The binder covers a patch where a helix near the end of the target chain lies beside a set of strands. Both offer a mix of hydrophobic and charged side chains. The target is a NUDIX hydrolase from Bacillota, or possibly one domain of it.

Target sequence: MLIYNICYIQRGNEVLLLNREKPSWMGCWNGIGGKLEAGESPRESMEREMSEETGITPTKLTFKGIVSWMVDGTRFGGMYLYAASVEESFTYDTPIKTDEGILDWKRVDWIMDIHNQGVASNMPQVLQGMRSDMHCYDYHCIFEKGKLLDMIAIQIDPALEWDEVQREVYLEKYAVMVHSS

Starting minibinder, 69 residues: MTIEEIEKFAREKPALLHVIFILMAHYVQVAKSSGERERRVSEVRELIEKYPELKSLEEKFERIVKFLS

Structure prediction before any mutation:
Amino acid sequence: MLIYNICYIQRGNEVLLLNREKPSWMGCWNGIGGKLEAGESPRESMEREMSEETGITPTKLTFKGIVSWMVDGTRFGGMYLYAASVEESFTYDTPIKTDEGILDWKRVDWIMDIHNQGVASNMPQVLQGMRSDMHCYDYHCIFEKGKLLDMIAIQIDPALEWDEVQREVYLEKYAVMVHSS
Amino acid sequence: MTIEEIEKFAREKPALLHVIFILMAHYVQVAKSSGERERRVSEVRELIEKYPELKSLEEKFERIVKFLS
Repeated sequence: MLIYNICYIQRGNEVLLLNREKPSWMGCWNGIGGKLEAGESPRESMEREMSEETGITPTKLTFKGIVSWMVDGTRFGGMYLYAASVEESFTYDTPIKTDEGILDWKRVDWIMDIHNQGVASNMPQVLQGMRSDMHCYDYHCIFEKGKLLDMIAIQIDPALEWDEVQREVYLEKYAVMVHSS
Repeated sequence: MTIEEIEKFAREKPALLHVIFILMAHYVQVAKSSGERERRVSEVRELIEKYPELKSLEEKFERIVKFLS
């Protein structure tokens, strides 16, 4: 079951990132998002999180797939992945201190720098993939001992955003991997 | 992704069993019809039999097949 969401809000060559004060990517820059609340669709949850964390209503909110992970071969998790944009001239001065952490615009070339250790380890490949391709993917991350070992991108049907049955069928392979070990 | 591409991955990276399983499961999950799914299931079963390293995946793969049926 996917219980998180994440969105990368773009303005020109910048992405709005959050450096969180809580566990799970604490101390690393990553996208806007959080945990789904009971009764919310993935899209409703993403809209709520963006409004609560940033106050921004983007001009477009596009489902791009999921980011999923297997940790030490025994724990599965994942999040719904969205892309959003605002006008290049959009005025939103950062850094901003929030209850969740610090918001700041970061340049794409800073994010993608191979020596950058300040962003979530899977973020550069996910961001690159969703910016260069119109299809939806499951960006499946393999973590071992706290390190991103590898990532594979699996093309998925956009309906996985809203079709619970299709989503459950797709995710069953991960459930089989976790429960049979 | 084709069964040939999955086979190539399995030959080149046989230690990545969980990735190989994910690719096999996905291959049958995305079949557009029951007839296509049956063909793909047969192809994956043949692949598992062909490579001893993949035998440990057989039980998990059969659980996916049962789930989809």

All structures here are computed, and the effect of each mutation is inferred from how the predicted interface is rated, with nothing measured. The binder's second helix meets both the target's strands and its helix, while the binder's fourth helix touches only that helix and the loop just after it. Each candidate is made from the current lead, which at first is the starting design.

Q: Binder H18, in the second helix, rests against target I142 and M177. What does H18Q do?

A: The candidate ranks better and becomes the current lead. Q18 keeps target M177 and lets go of I142, while binder I22 gains contact with target I152 and M177. Replacing the ring with a slimmer, neutral amide may let the neighbouring turn of helix settle closer.

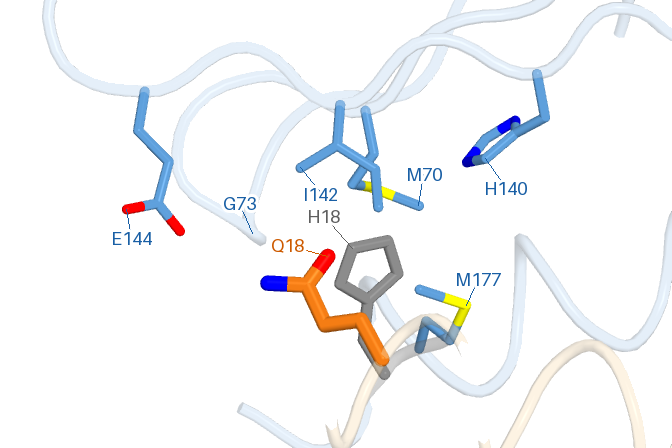
H18Q near target I142 and M177, with the old side chain gray, the new one orange and target residues blue. Throughout, dashed lines are the polar contacts of just the one model drawn; only those that persist from model to model count as bonds in the text.

Q: How does Q18M fare, exchanging the amide that touches target M177 for a hydrophobic chain?

A: It ranks worse, so glutamine stays. M18 still touches target M177, but binder K60 loses target S180. The local contacts do not explain the drop, though the site may prefer a neutral, polar tip.

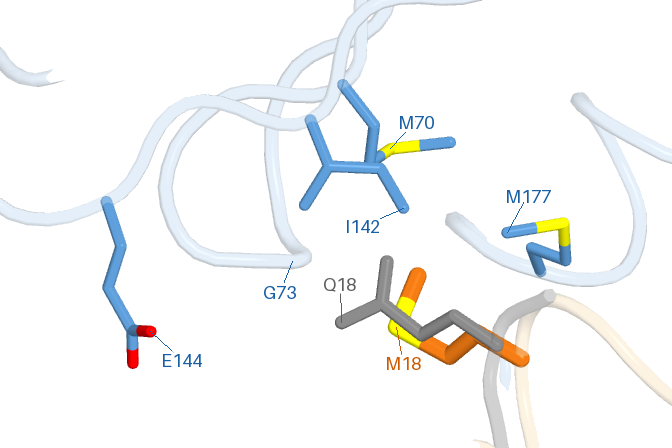
Q18M with target M70, I142, E144 and M177.

Q: Along the second helix, binder V19 touches target I152, binder I22 nestles among target H140, I152, K173, Y174 and M177, and binder Q29 hydrogen-bonds to target K173 and the V169 backbone. What comes of V19L/I22S/Q29F?

A: This combination ranks far worse, and the binder can no longer be placed reliably. Serine removes hydrophobic bulk and phenylalanine lacks the amide's hydrogen bonds. Either could be costly, but the effects of the three mutations cannot be separated.

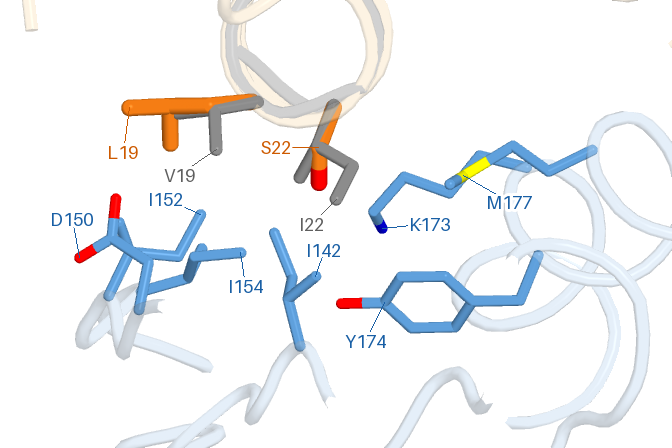
I22S and V19L laid onto the lead's pose, near target I152, K173, Y174 and M177.

Q: In the fourth helix, binder R63 lies against target V176, binder I64 against target E172, K173 and V176, and binder F67 against target V169 and E172. How does R63K/I64L/F67H compare?

A: It ranks worse than the current lead. K63 holds on to target V176, but L64 loses that residue. H67 touches and hydrogen-bonds to target E172 while giving up V169. The new bond may not make up for thinner cover over the two target valines, although no single mutation can be blamed.

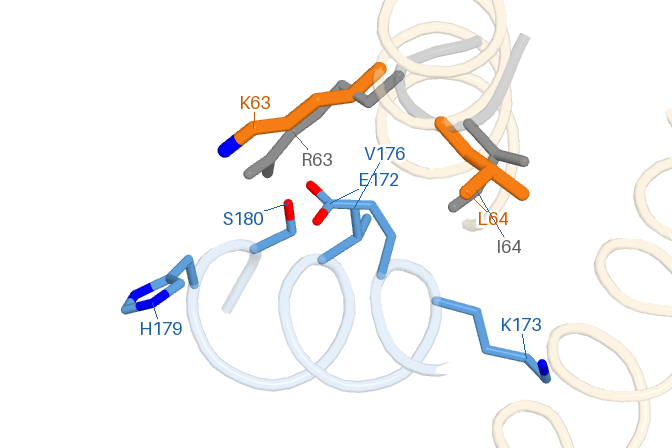
I64L and R63K with target E172, K173 and V176.

Q: Binder H26, in the second helix, leans on target I154 in a strand. What happens with H26E?

A: The ranking is far worse, and the prediction settles on no trustworthy complex. A plausible reason is that histidine offers a flat, largely neutral ring to the hydrophobic isoleucine, whereas glutamate brings a negative charge that is costly to take out of water.

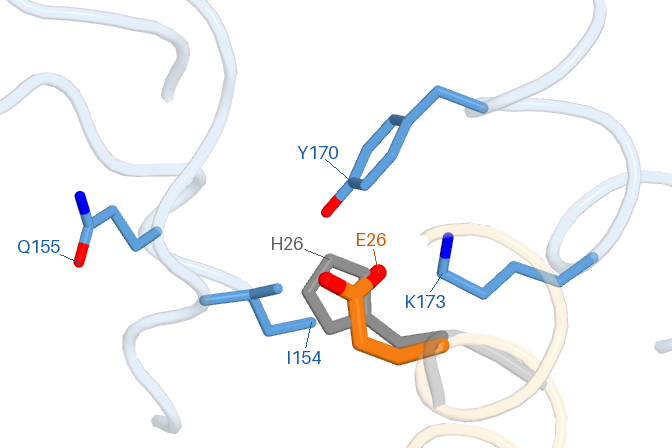
H26E with target I154, Q155, Y170 and K173.

Q: What if Q18K puts a positive charge where the binder's glutamine meets target M177?

A: The result ranks far worse, with no dependable arrangement of the two chains. Target E144 is nearby, but so are M70, I142 and M177, and a charge may be hard to accommodate among these hydrophobic groups. The milder loss with methionine, also long and flexible, points to charge more than length.

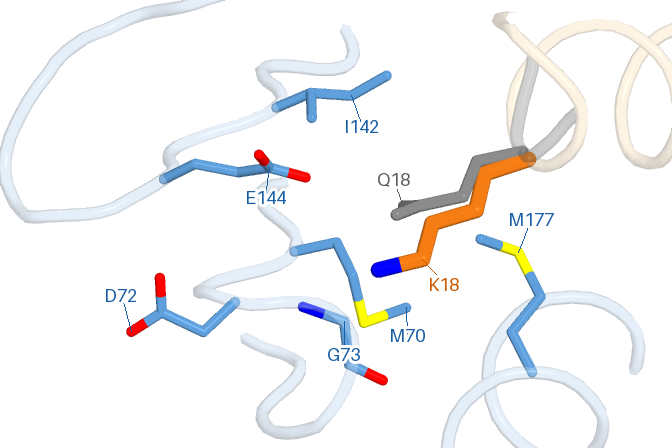
Q18K laid onto the lead's pose, near target M70, I142, E144 and M177.

Q: Binder L16, in a loop, only grazes target D150. In the second helix, binder A25 sits against target K173 and binder H26 against target I154. Where does L16Q/A25S/H26Y land?

A: It ranks far worse, leaving the binder's position uncertain. Tyrosine may be too large for the space that histidine fills, or serine may put a hydroxyl where a plain methyl fits best. The loop mutation could also contribute, since none of the three is tried alone.

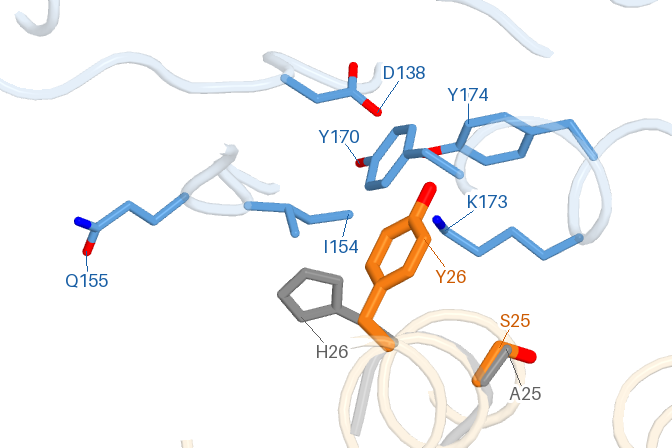
H26Y and A25S laid onto the lead's pose, near target I154, Q155, Y170 and K173.

Q: The amide of binder Q29 hydrogen-bonds to target K173 and to the backbone of target V169. What is the effect of Q29R?

A: Arginine ranks far worse, and there is no reliable complex from which to read new contacts. Glutamine can both donate and accept hydrogen bonds. The arginine side chain only donates, and its positive charge would probably sit uncomfortably near target K173.

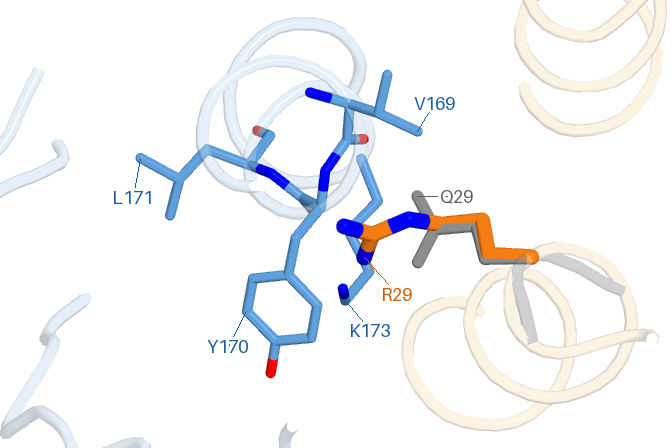
Q29R laid onto the lead's pose, near target V169, Y170 and K173.

Q: And Q29K, which puts a slender amine in place of the amide linking target V169 and K173?

A: This too ranks far worse, with no clear placement on the target. Lysine has a smaller head than arginine but shares its charge and its inability to accept a hydrogen bond, so a bulky head is unlikely to be the whole explanation.

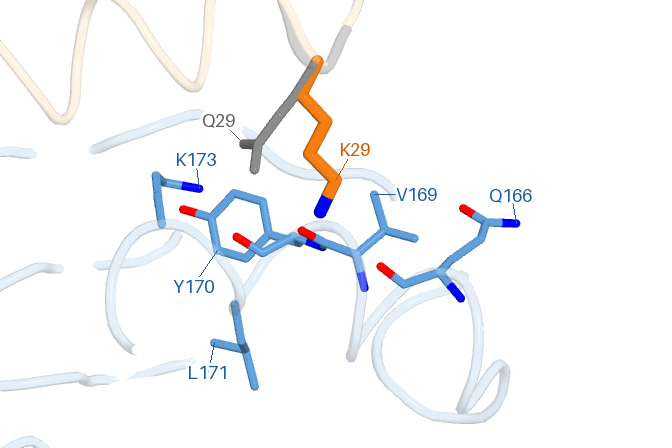
Q29K laid onto the lead's pose, near target Q166, V169, Y170 and K173.

Q: Histidine is mostly neutral and can both donate and accept hydrogen bonds. How does Q29H do at the same site, beside target V169 and K173?

A: The candidate ranks far worse, and its docking is again unresolved. Charge alone therefore seems not to account for the losses here. Glutamine's reach and the geometry of its amide probably let it meet the backbone and the lysine together, which a rigid ring may be unable to do.

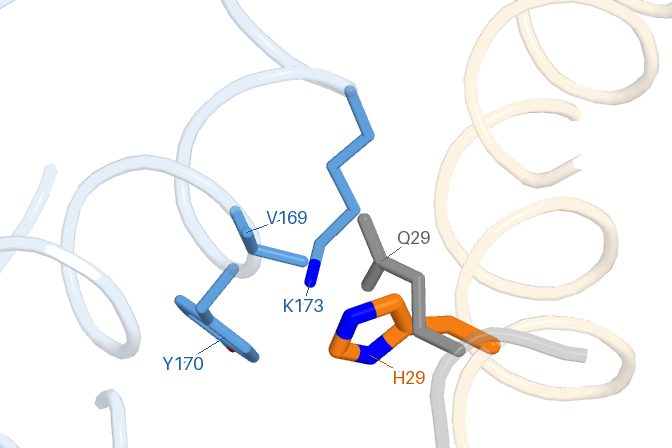
Q29H with target V169, Y170 and K173.

Q: Binder I22 spans target H140 and I152 on the strands and K173, Y174 and M177 on the helix. What follows when I22V shortens it by one carbon?

A: The shorter side chain ranks worse. V22 keeps its partners on the target helix but no longer reaches H140 or I152. Isoleucine's extra carbon appears to be what lets this position bridge the two halves of the patch.

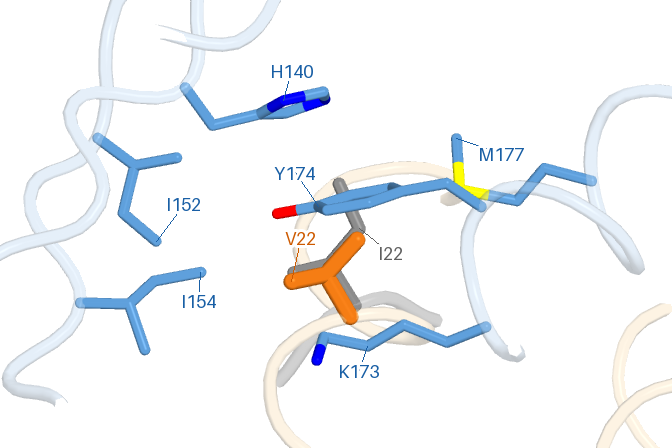
I22V with target H140, I152, K173, Y174 and M177.

Q: Binder R63, in the fourth helix, touches target V176. How does R63V turn out?

A: Valine ranks worse, and the current lead still carries only H18Q. V63 also touches target V176, so the contacts leave the difference unexplained. Valine's branched side chain is generally less suited to a helix than arginine's, which may play a part.

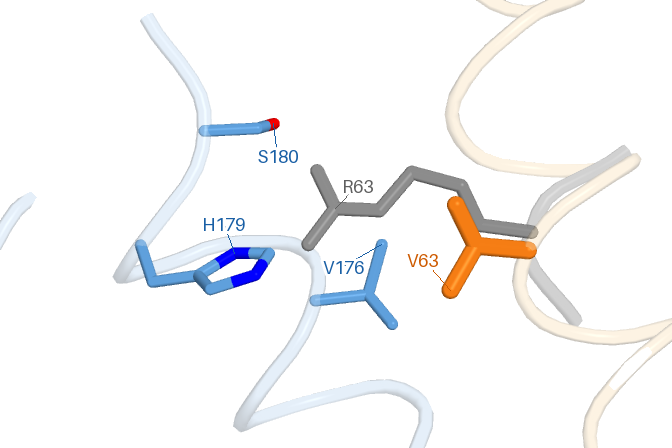
R63V with target V176, H179 and S180.

Q: Binder K13, in a loop, has no lasting contact with the target. Binder V19 touches target I152, and binder F67 lies over target V169 and E172. What does K13R/V19I/F67Y bring?

A: It ranks better, and all three mutations join H18Q in the current lead. I19 reaches target I142 and D150 as well as I152, although binder I22 loses its own contact with I152. Y67 has the same partners as the phenylalanine did, and R13 stays off the interface. Fuller coverage of the strands by I19 is a likely contributor, but this candidate does not isolate it.

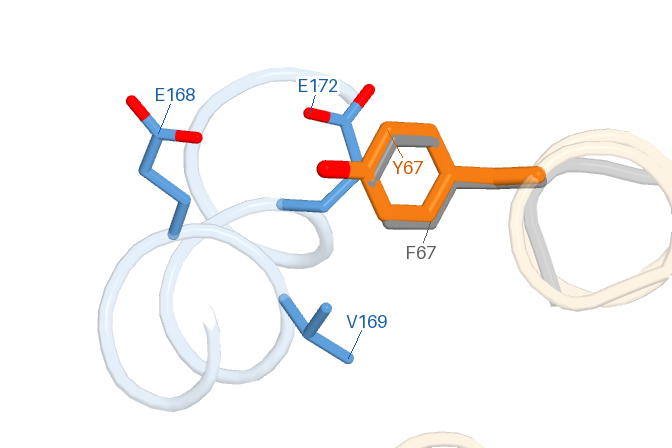
F67Y with target E168, V169 and E172.

Q: Binder E12, in the first helix, makes no consistent contact, binder L16 brushes target D150, and binder Q18 touches target M177. How does E12N/L16Y/Q18H compare?

A: Against the current lead it ranks worse. N12 finds no regular partner, Y16 only skims target D150, and H18 regains target I142 alongside M177. The result agrees with the earlier preference for glutamine at position 18, though the other two mutations may share in it. An added contact does not by itself make a better design.

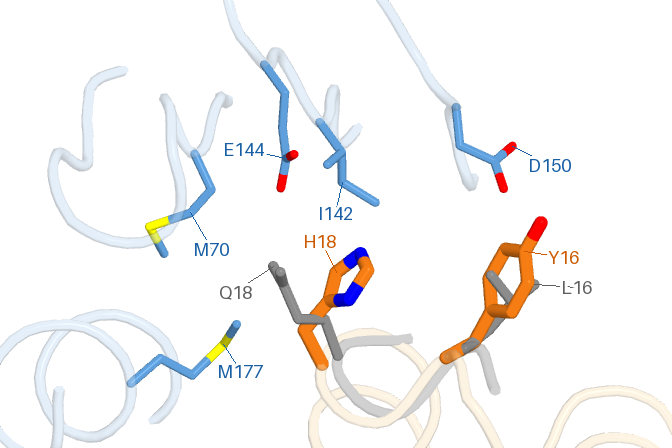
Q18H and L16Y with target I142, D150 and M177.

Q: Binder I19 covers target I142, D150 and I152, and binder Y67 rests on target V169 and E172. Binder V41, in the third helix, has no persistent target contact. What about I19V/V41I/Y67F?

A: The set ranks worse and is not kept. V19 touches only target I152, which binder I22 also regains. F67 keeps the tyrosine's partners, and I41 remains outside the interface. Because R13 is still present, this suggests that I19, Y67 or both contributed to the earlier gain, although V41I may carry a cost of its own.

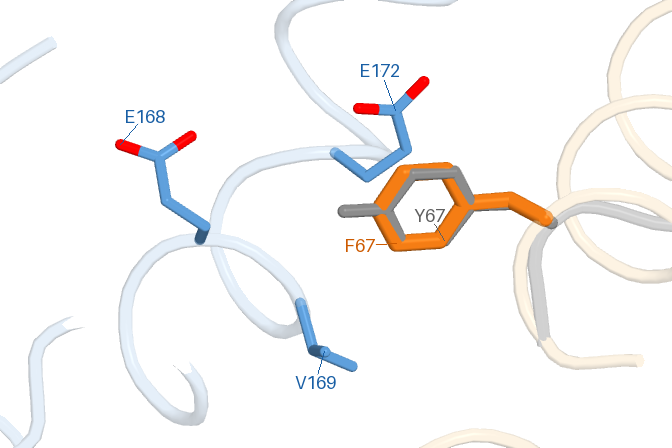
Y67F with target E168, V169 and E172.

The best design overall carries K13R/H18Q/V19I/F67Y. It ranks far better than the starting design, and its interface is predicted with confidence.

Final sequence: MTIEEIEKFARERPALLQIIFILMAHYVQVAKSSGERERRVSEVRELIEKYPELKSLEEKFERIVKYLS

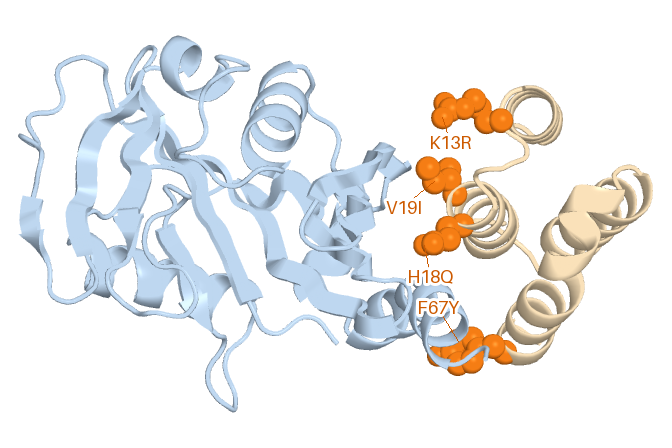
The whole final complex, with the target pale blue, the binder pale orange and the side chains that differ from the start as orange spheres.

For this target, the predictions favor a binder helix that lays hydrophobic side chains across both the strands and the target helix. Binder I22 bridges the two and does better than the shorter valine. Binder I19 and L23 cover the strands around target I152, while binder F21 and A25 rest on the helix around target K173.

Largely neutral polar residues are favored around that core. Glutamine is preferred to histidine, methionine or lysine at binder position 18. In the final model, binder H26 touches target I154 and Y170 and hydrogen-bonds to the Q155 backbone, while binder Q29 bonds to target K173 and the backbones of V169 and Y170. The fourth helix adds binder K60, R63, I64 and a large aromatic ring at 67, which together cover target V169, E172 and V176. The predictions argue against shortening I22 or R63, putting lysine at 18 or glutamate at 26, and replacing the amide at 29.